User: This site poses a problem of mixed charge. Arginines and acids sit side by side, with a small greasy patch between them, so a side chain that suits one neighbor may offend the next. The target is an aromatic-ring-hydroxylating dioxygenase alpha subunit C-terminal domain-containing protein from Rhodobacterales, and the binder is an antibody Fv.
Target: MLVNSDALFPYPIEPGTRIVPEVTMRFPYRWWLNSELRLTADPEVRAAAFDLICISQDEDPPGTLPTNEEMLARMSGFTLDEWLRLMRRDPSPLHGWELANCGARGIRHYHPVCLRIAQEALSGDATP
Starting heavy and light chains: VH: QVQLQQWGAGLLKPSETLSLTCGVYGESFKGYSWSWVRQPPGKRLEWIGEINRKRRTLYHPSLKSRVTISLDMSKNQFSLNLTSVTAADTAVYFCARYDANEKPGLDPWGQGTLVTVSS VL: DIQMTQSPSFVSASVGDRVTITCRASQGVSNEFAWYQQKPGKAPKLVIYAASKLQSGVPSRFSGSGSGTEFTLTISSLQPEDFATYYCQHSYVYTSFGQGTKLEIK

Co-folded model of the target and the binder:
């Protein structure tokens, strides 16, 4: 992926920041239930997308995902071929994800909703 | 009705970069991906790769190291760059639209551009 | 990569004949399978998509069938405009085409 990182959204959570294991995420279920992805995607795509939302909260920075397809496949529990097949769909498992400059962590995917969830968890707004 | 028209230089020397552009007329990019396919003289069609509206690319592994497909939504165009060409890259190059969801198939196609790489 | 092998490579037939072309995939593909018609100097034209569904504007004498690793295109009564080269194609992970079947007038 050849992208000018200086032109990308500067991700607001600093590298090395971690959400502690005791915090649970506040999932915005009304957003999910009304999302284009949930309403129109194939069930396997929808399931993968939900898992990635959860997985991103344990990433560095929280709320992000790597860009490497083989890593995304492994994280999602798919072979690379299975993952690539899902990614040809519209919506795909990464529907709503964008690229961001994550500083020392490089270019990563972020999702605005996953960022909000992570910020709430870091600020102590999340329900324990 | 969607129409595809393509243009670019048709005669190259070895080691040059092939560059073709396809214009999309009559439809938005939503829900489709945009492909390049080539056909060497007398041989089968060879899929090169595709790009979608999110600029996600998928390239045939045999060409991945040399291929770049780009999208310019403001001009309704997508392009193919193939670096370090040789005589083996001589072919008619087509752009085409792909619908992964309801009609898995390539339709419509551009008119084709013969690209010849001198020996 | 999934390899596509068509048979026969060449058919000589008369107007009114029934013709069947077979395409075999090296491993199973889903219904992400299509057939194309190509005339000399022209771009391919989609005939069948999703293994068996007829593309808009294509005559009903064309039909597709098959699943798994073996797929067929049938033309029930050849017309003069049907003499062309036919390609099968899968788009399971990547996209790949068969080597083609040339259909010529006897």
């Amino acid at each position: 992926m050849l992208v000018n990182s200086d032109a990308l959204f500067p991700y607001p959570i600093e590298p090395g920041t971690r959400i502690v294991p005791e915090v649970t995420m506040r999932f915005p279920y009304r957003w999910w239930l009304n999302s284009e992805l949930r309403l129109t995607a194939d069930p396997e795509v929808r399931a993968a997308a939900f898992d990635l939302i959860c997985i991103s909260q344990d990433e560095d920075p929280p709320g992000t995902l790597p860009t490497n397809e083989e890593m995304l496949a492994r994280m999602s529990g798919f072979t690379l071929d299975e993952w690539l097949r899902l990614m040809r769909r519209d919506p795909s498992p990464l529907h709503g994800w964008e690229l961001a400059n994550c500083g020392a962590r490089g270019i990563r995917h972020y999702h605005p909703v996953c960022l909000r969830i992570a910020q709430e968890a870091l600020s102590g707004d999340a329900t324990p | 009705q969607v129409q595809l028209q393509q243009w670019g230089a048709g005669l190259l020397k070895p080691s040059e970069t092939l560059s073709l552009t396809c214009g999309v007329y009559g439809e938005s990019f939503k829900g489709y991906s945009w492909s390049w396919v080539r056909q060497p003289p007398g041989k089968r069609l060879e899929w090169i790769g595709e790009i979608n509206r999110k600029r996600r690319t998928l390239y045939h592994p045999s060409l991945k190291s040399r291929v770049t497909i780009s999208l310019d939504m403001s001009k309704n165009q997508f392009s193919l760059n193939l670096t370090s060409v040789t005589a083996a890259d001589t072919a008619v190059y087509f752009c085409a639209r792909y619908d992964a969801n309801e009609k898995p198939g390539l339709d419509p196609w551009g008119q084709g551009t013969l690209v010849t790489v001198s020996s | 990569d999934i390899q596509m092998t068509q048979s026969p490579s060449f058919v000589s037939a008369s107007v009114g004949d029934r013709v069947t072309i077979t395409c075999r995939a090296s491993q199973g593909v889903s219904n992400e399978f299509a057939w194309y018609q190509q005339k000399p100097g022209k771009a391919p034209k989609l005939v069948i998509y999703a293994a068996s569904k007829l593309q808009s504007g294509v005559p009903s004498r064309f039909s597709g069938s098959g699943s798994g690793t073996e797929f067929t295109l049938t033309i029930s009564s050849l017309q003069p405009e049907d003499f062309a080269t036919y390609y099968c194609q899968h788009s399971y992970v990547y996209t790949s085409f068969g080597q083609g079947t040339k259909l010529e007038i006897k």
What does the starting interface look like?

Reply: Numbering runs sequentially along each chain as shown. On the target, Arg85, Arg88 and Arg89 lie among Glu36, Glu69, Asp81 and Asp90, with Leu84 and Met87 as the greasy part. Heavy-chain Glu50 and light-chain Glu32 form salt bridges with the arginines, while heavy-chain Arg53 and Arg56 pair with Asp90 and Glu69. Everything here is computed: a model predicts the complexes and scores their interfaces, and neither structures nor binding have been measured.

User: Take the first round: isoleucine in place of heavy-chain Arg56, in CDR-H2, and aspartate in place of light-chain Val93, in CDR-L3. What happens?

Reply: In the parent sequence, Arg56 forms a salt bridge with target Glu69 and rests on Met87. Val93 lies against Asp81 and Leu84, and its backbone hydrogen-bonds to Arg88. The changes bring a large predicted loss, so the parent stays. The model gives no reliable placement for either new residue. Isoleucine has no charge to offer Glu69, which may contribute, but the two changes can't be separated.

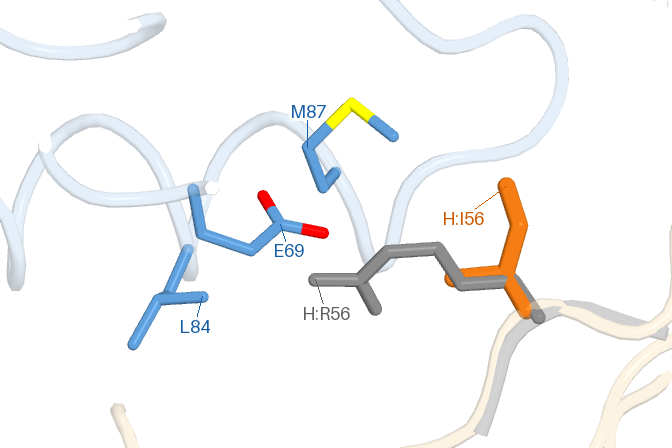
Isoleucine in place of heavy-chain Arg56 (old side chain gray, new one orange), laid onto the parent's pose near target Glu69, Leu84 and Met87 (blue). Here and below, any dashes link polar atoms that lie close in one sampled model; the text follows the consensus of the predictions, so the two can differ.

User: Next, valine in place of heavy-chain Arg56, together with lysine in place of heavy-chain Asn101 in CDR-H3?

Reply: Arg56 has the role just described. The Asn101 side chain hydrogen-bonds to the backbone of target Asp90 and also lies against that residue. Predicted binding is much weaker, and the parent sequence is kept. Neither new side chain has a pose worth reading. Like isoleucine, valine can't make a polar contact with Glu69, a plausible part of the loss. Lysine's share remains unknown.

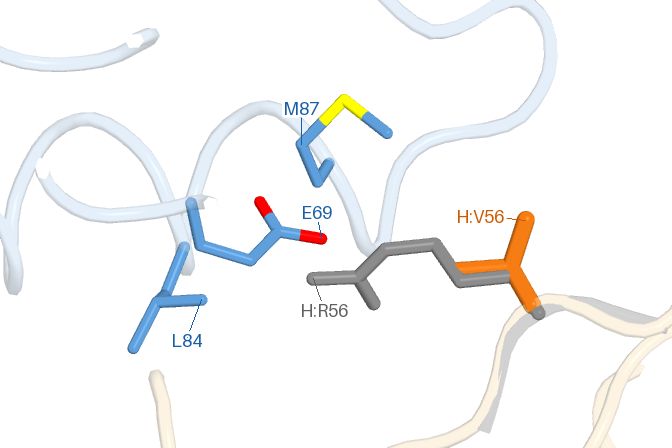
Valine in place of heavy-chain Arg56, laid onto the parent's pose near target Glu69, Leu84 and Met87.

User: What about lysine in place of heavy-chain Arg55, in CDR-H2, and phenylalanine in place of heavy-chain Tyr98, in CDR-H3?

Reply: Arg55 has no lasting contact with the target, and Tyr98 only grazes Arg88. This pair is predicted to be beneficial, so both changes join the parent sequence. Phe98 now rests firmly against Arg88, while Lys55 still contacts nothing steadily. Elsewhere, heavy-chain Lys30 gains a salt bridge with Glu36, and Asn101 keeps its hydrogen bond but loses its packing against Asp90. The flat aromatic ring probably suits the arginine's side chain.

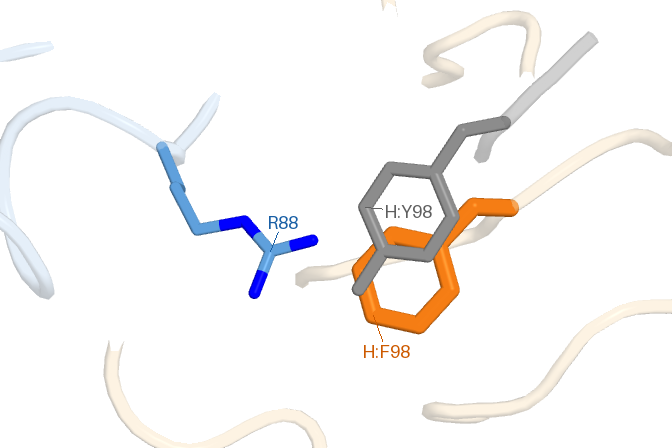
Phenylalanine in place of heavy-chain Tyr98, beside target Arg88.

User: Now two neighbors in CDR-L3: threonine in place of light-chain Tyr92 and glutamine in place of light-chain Val93?

Reply: Tyr92 lies on target Arg85. Val93 covers Asp81 and Leu84 and hydrogen-bonds to Arg88 through its backbone. The model predicts a loss, and neither change is carried forward. Both new side chains sit against Asp81, leaving Arg85 and Leu84. Light-chain Glu32 also loses its salt bridge with Arg85, Tyr94 its backbone hydrogen bond to Arg88, and heavy-chain Leu58 its contact with Arg88. Threonine has no aromatic ring to lay on Arg85, which may be part of the cause.

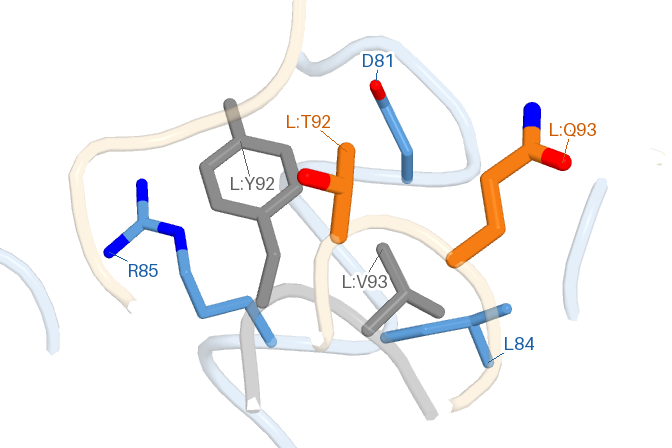
Threonine in place of light-chain Tyr92 and glutamine in place of light-chain Val93, near target Asp81, Leu84 and Arg85.

User: Aspartate in place of heavy-chain Ala100, in CDR-H3, would put a negative charge near arginines. How does it do alongside glutamine in place of light-chain Tyr94, in CDR-L3?

Reply: Ala100 makes only slight contact with target Arg88 and Arg89, while Tyr94 hydrogen-bonds to Arg88 through its backbone. The pair is predicted to be strongly deleterious, and the parent sequence stands. Charge alone would have favored aspartate here, so simple attraction doesn't explain the result. With no dependable pose for either residue, the contacts don't either.

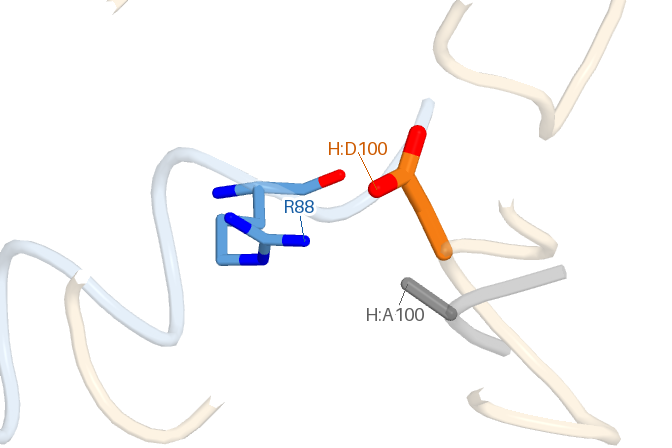
Aspartate in place of heavy-chain Ala100, near target Arg88.

User: Back to position 56: tryptophan in place of heavy-chain Arg56, with tyrosine in place of heavy-chain Phe29 in CDR-H1?

Reply: Arg56 still has its salt bridge with target Glu69 and its contact with Met87. Phe29 has no steady contact. Here there is a predicted gain, and both changes enter the parent sequence. Trp56 gives up the salt bridge but hydrogen-bonds to Glu69 and spreads over Leu84, Met87 and Arg88. Heavy-chain Leu58 now reaches Leu84, while light-chain Val93 loses it. Tyr29 remains without a steady contact. Tryptophan's large, mostly greasy surface probably suits this patch, though the two changes came together.

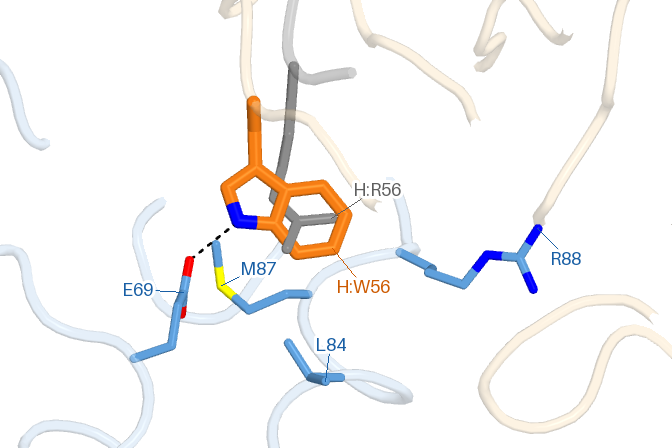
Tryptophan in place of heavy-chain Arg56, among target Glu69, Leu84, Met87 and Arg88.

User: Would a larger ring help in the light chain too? Try tryptophan in place of Tyr92, in CDR-L3, and glutamate in place of Ser30, in CDR-L1.

Reply: Tyr92 lies on target Arg85, and Ser30 only brushes the same residue. The pair is predicted to be neutral, so the parent sequence doesn't change. Trp92 occupies Arg85 much as tyrosine did, and Glu30 touches it no more than serine did. Either aromatic ring seems able to serve at position 92.

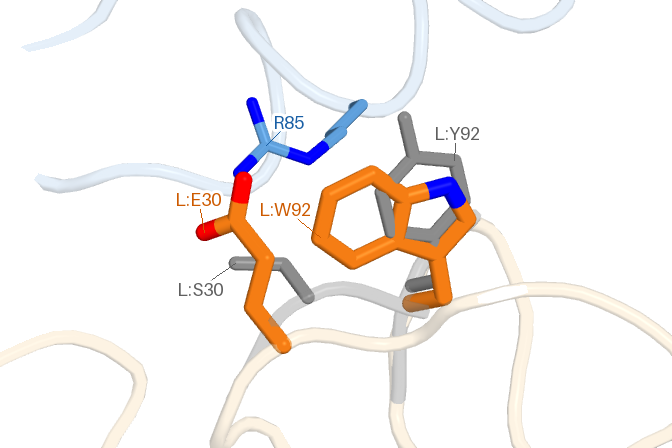
Tryptophan in place of light-chain Tyr92 and glutamate in place of light-chain Ser30, near target Arg85.

User: Then two CDR-H2 changes: aspartate in place of heavy-chain Glu50 and leucine in place of heavy-chain Trp56?

Reply: Glu50 forms a salt bridge with target Arg88. Trp56 hydrogen-bonds to Glu69 and covers Leu84, Met87 and Arg88. Predicted binding falls sharply, and both changes are dropped. The new side chains can't be placed with confidence. Leucine is greasy but can't hydrogen-bond to Glu69 through its side chain, a possible reason. Aspartate keeps the charge of glutamate but is shorter, and its own effect can't be isolated.

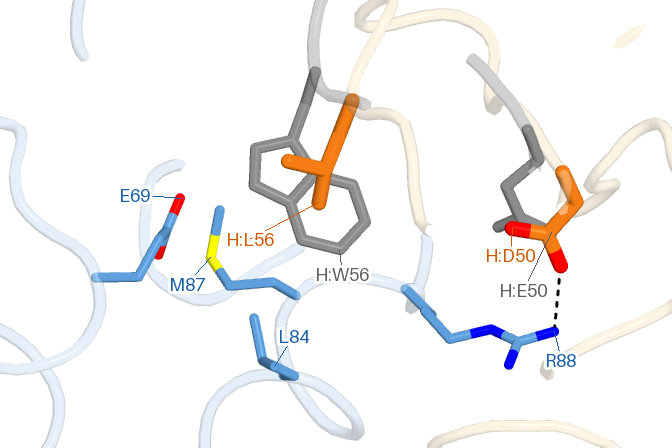
Leucine in place of heavy-chain Trp56 and aspartate in place of heavy-chain Glu50, near target Glu69, Leu84, Met87 and Arg88.

User: Three at once: phenylalanine in place of heavy-chain Leu58, in CDR-H2, plus arginine in place of light-chain Ser91 and serine in place of light-chain Tyr94, both in CDR-L3?

Reply: Leu58 rests on target Leu84 and Arg88. Ser91 and Tyr94 each hydrogen-bond to Arg88 through the backbone, and Tyr94 also touches Leu84. The set carries a large predicted loss, leaving the parent sequence as it was. None of the new residues has a trustworthy pose. An arginine at 91 would bring positive charge close to Arg88, which may hurt, but the blame can't be divided among the three.

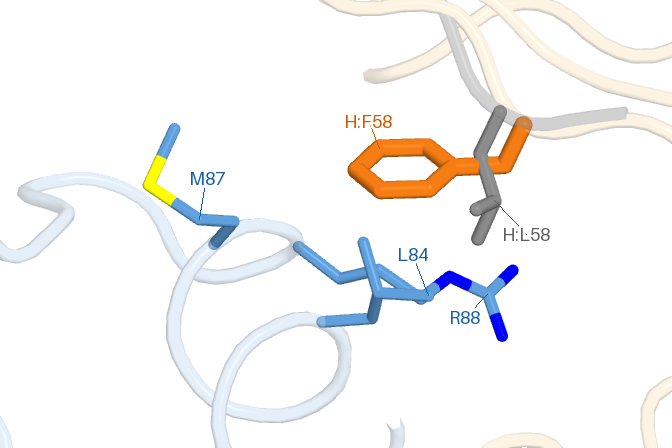
Phenylalanine in place of heavy-chain Leu58, laid onto the parent's pose near target Leu84, Met87 and Arg88.

User: How about asparagine in place of heavy-chain Lys30 in CDR-H1, glutamine in place of heavy-chain Asn101 in CDR-H3, and aspartate in place of light-chain Val93 in CDR-L3?

Reply: Lys30 pairs with target Glu36, the Asn101 side chain hydrogen-bonds to the backbone of Asp90, and Val93 sits on Asp81 with a backbone hydrogen bond to Arg88. Again the changes are predicted to be highly deleterious, and none is kept. No new contacts can be read with confidence. Aspartate at 93 would set like charges together near Asp81, one likely problem among three changes.

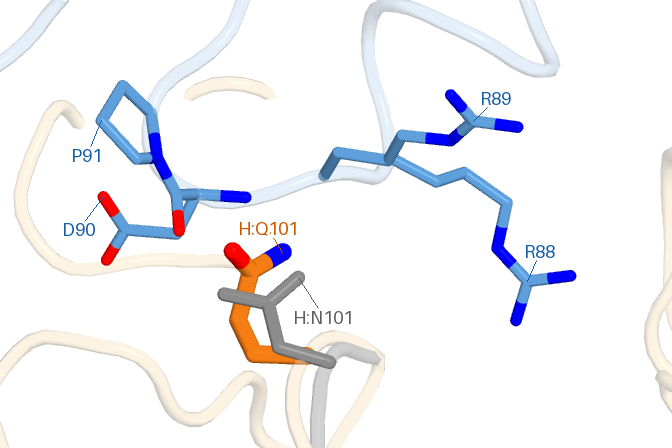
Glutamine in place of heavy-chain Asn101, laid onto the parent's pose near target Arg88, Arg89, Asp90 and Pro91.

User: What if arginine returns in place of heavy-chain Trp56, in CDR-H2, with glycine in place of heavy-chain Ser28 in CDR-H1 and tyrosine in place of light-chain Glu32 in CDR-L1?

Reply: Trp56 has its hydrogen bond to target Glu69 and its broad cover over Leu84, Met87 and Arg88. Glu32 forms a salt bridge with Arg85, and Ser28 touches nothing steadily. The model predicts weaker binding, so the parent sequence keeps all three original residues. Arg56 regains the salt bridge with Glu69 but covers only Met87. Tyr32 merely skims Arg85 and Arg89, and Gly28 adds no contact. Light-chain Val93 gains Leu84 as heavy-chain Leu58 loses it. Losing the negative charge opposite Arg85 may matter as much as losing the tryptophan.

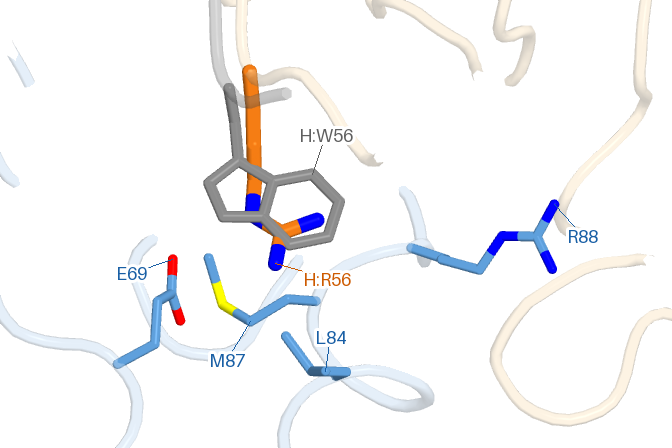
Arginine in place of heavy-chain Trp56, among target Glu69, Leu84, Met87 and Arg88.

User: Next: serine in place of heavy-chain Lys54 in CDR-H2, leucine in place of heavy-chain Gly105 in CDR-H3, and aspartate in place of light-chain Ser91 in CDR-L3?

Reply: Lys54 and Gly105 have no steady target contact, and Ser91 gives a backbone hydrogen bond to target Arg88. This round is predicted to be beneficial, and all three changes are carried forward. Ser54 and Leu105 still touch nothing steadily, and Asp91 only lightly meets Arg88, without the hydrogen bond. Heavy-chain Arg53 adds a salt bridge with Glu36, and light-chain Tyr92 gains contact with Asp81 and a backbone hydrogen bond to Arg85, while Tyr94 loses its bond to Arg88. A negative charge near Arg88 may help, but the direct contacts don't settle which change matters.

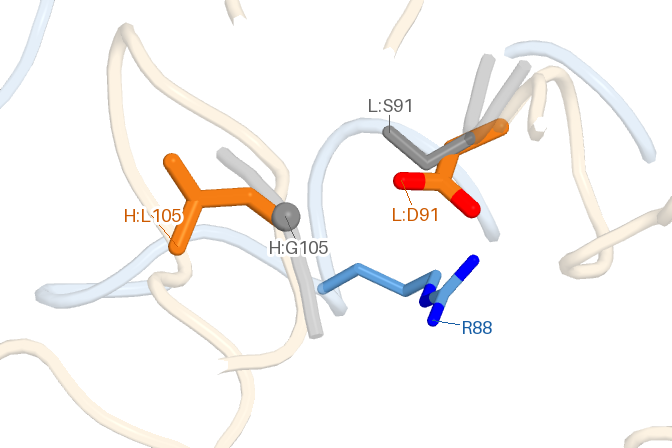
Aspartate in place of light-chain Ser91 and leucine in place of heavy-chain Gly105, with target Arg88.

User: And tyrosine in place of heavy-chain Pro104, in CDR-H3, with isoleucine in place of light-chain Val29, in CDR-L1?

Reply: Neither original residue has a steady target contact. The outcome is predicted to be neutral, so the parent sequence is unchanged. Yet Tyr104 hydrogen-bonds to target Asp42 and lies on Arg89, while Ile29 stays out of contact. Heavy-chain Glu50 now also rests on Arg88, Ala100 forms a backbone-to-backbone hydrogen bond with Asp90, and light-chain Glu32 adds a salt bridge with Arg89. Tyr92 loses its backbone bond to Arg85. The contacts don't show why so many additions bring no predicted gain.

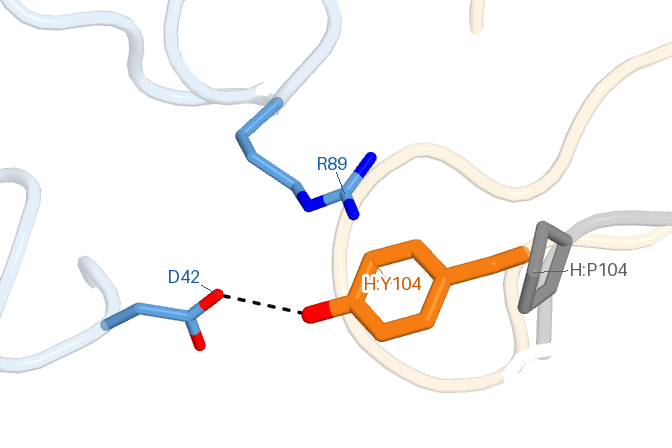
Tyrosine in place of heavy-chain Pro104, near target Asp42 and Arg89.

User: Now the heavy chain alone: aspartate in place of Asn52 in CDR-H2, with leucine in place of Phe98 and glycine in place of Ala100 in CDR-H3?

Reply: Asn52 just meets target Met87, Phe98 lies on Arg88, and Ala100 rests on Arg89. Together the changes give a large predicted loss, and the parent sequence remains. Asp52 touches Met87 as slightly as before, but Leu98 and Gly100 keep only weak contact with the arginines, and light-chain Tyr92 comes off Asp81. Leucine lacks the aromatic ring that seemed to suit Arg88, though its effect isn't isolated.

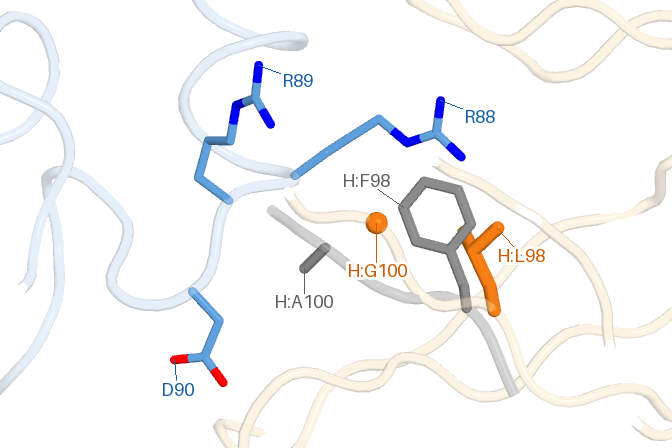
Leucine in place of heavy-chain Phe98 and glycine in place of heavy-chain Ala100, near target Arg88, Arg89 and Asp90.

User: Then asparagine in place of heavy-chain Lys30 and glycine in place of heavy-chain Tyr32, both in CDR-H1, with serine in place of heavy-chain Arg53 in CDR-H2?

Reply: Lys30 pairs with target Glu36 and lies against it, Arg53 bridges to both Glu36 and Asp90, and Tyr32 has slight contact with Asp90. A predicted loss follows, and the parent sequence is retained. Asn30 and Ser53 make no steady contact. Gly32 gains a backbone hydrogen bond to Asp90 as Gly31 loses its own. In the light chain, Glu32 loses Arg85 and Tyr92 loses Asp81. Removing two positive charges that face acids is the likeliest reason.

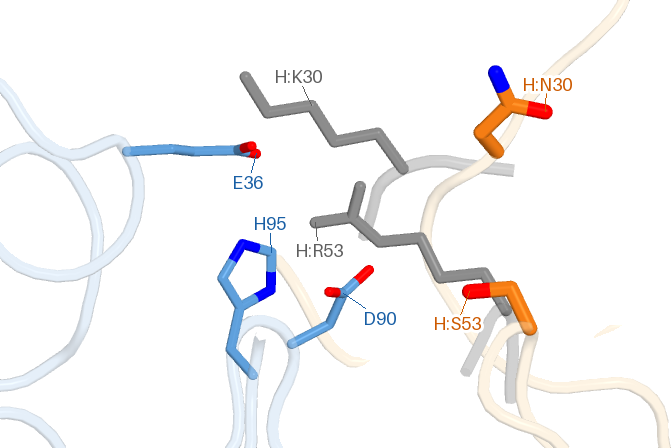
Serine in place of heavy-chain Arg53 and asparagine in place of heavy-chain Lys30, near target Glu36, Asp90 and His95.

User: So which sequence is the overall best?

Reply: It is the parent sequence from the round that brought in light-chain Asp91. It carries heavy-chain Tyr29, Ser54, Lys55, Trp56, Phe98 and Leu105, plus that aspartate, and has a large predicted gain over the start.
Best design: VH: QVQLQQWGAGLLKPSETLSLTCGVYGESYKGYSWSWVRQPPGKRLEWIGEINRSKWTLYHPSLKSRVTISLDMSKNQFSLNLTSVTAADTAVYFCARFDANEKPLLDPWGQGTLVTVSS VL: DIQMTQSPSFVSASVGDRVTITCRASQGVSNEFAWYQQKPGKAPKLVIYAASKLQSGVPSRFSGSGSGTEFTLTISSLQPEDFATYYCQHDYVYTSFGQGTKLEIK

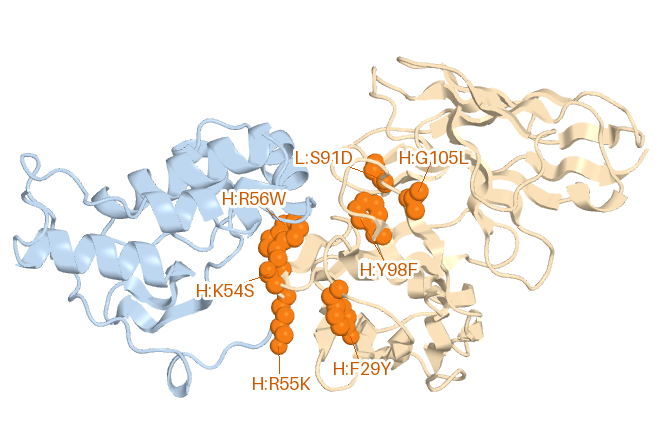
The whole final complex, with the target in pale blue, the binder in pale orange and the side chains that differ from the start as orange spheres.

User: What does this target want from a binder?

Reply: The predictions favor matching each part of the mixed surface separately. Against Glu36 and Asp90, they favor positive side chains at heavy-chain 30 and 53. Against the arginines, they favor acids at heavy-chain 50 and light-chain 32, and perhaps light-chain 91. Over Leu84 and Met87, heavy-chain 56 wants a broad aromatic that can also hydrogen-bond to Glu69: tryptophan does best, arginine is a weaker fit, and isoleucine, valine and leucine appear only in large predicted losses.

Aromatic rings also suit Arg88 and Arg85, as phenylalanine at heavy-chain 98 and tyrosine or tryptophan at light-chain 92. Heavy-chain Leu58 and Asn101 and light-chain Val93 are best left alone, since every replacement tried there came with a predicted loss. Avoid aspartate at light-chain 93, beside Asp81, and be wary of arginine at light-chain 91, near Arg88. Don't assume that any acid near an arginine helps, as aspartate at heavy-chain 100 shared in a large loss. Because every round combined changes, these are leanings for each position, not proofs.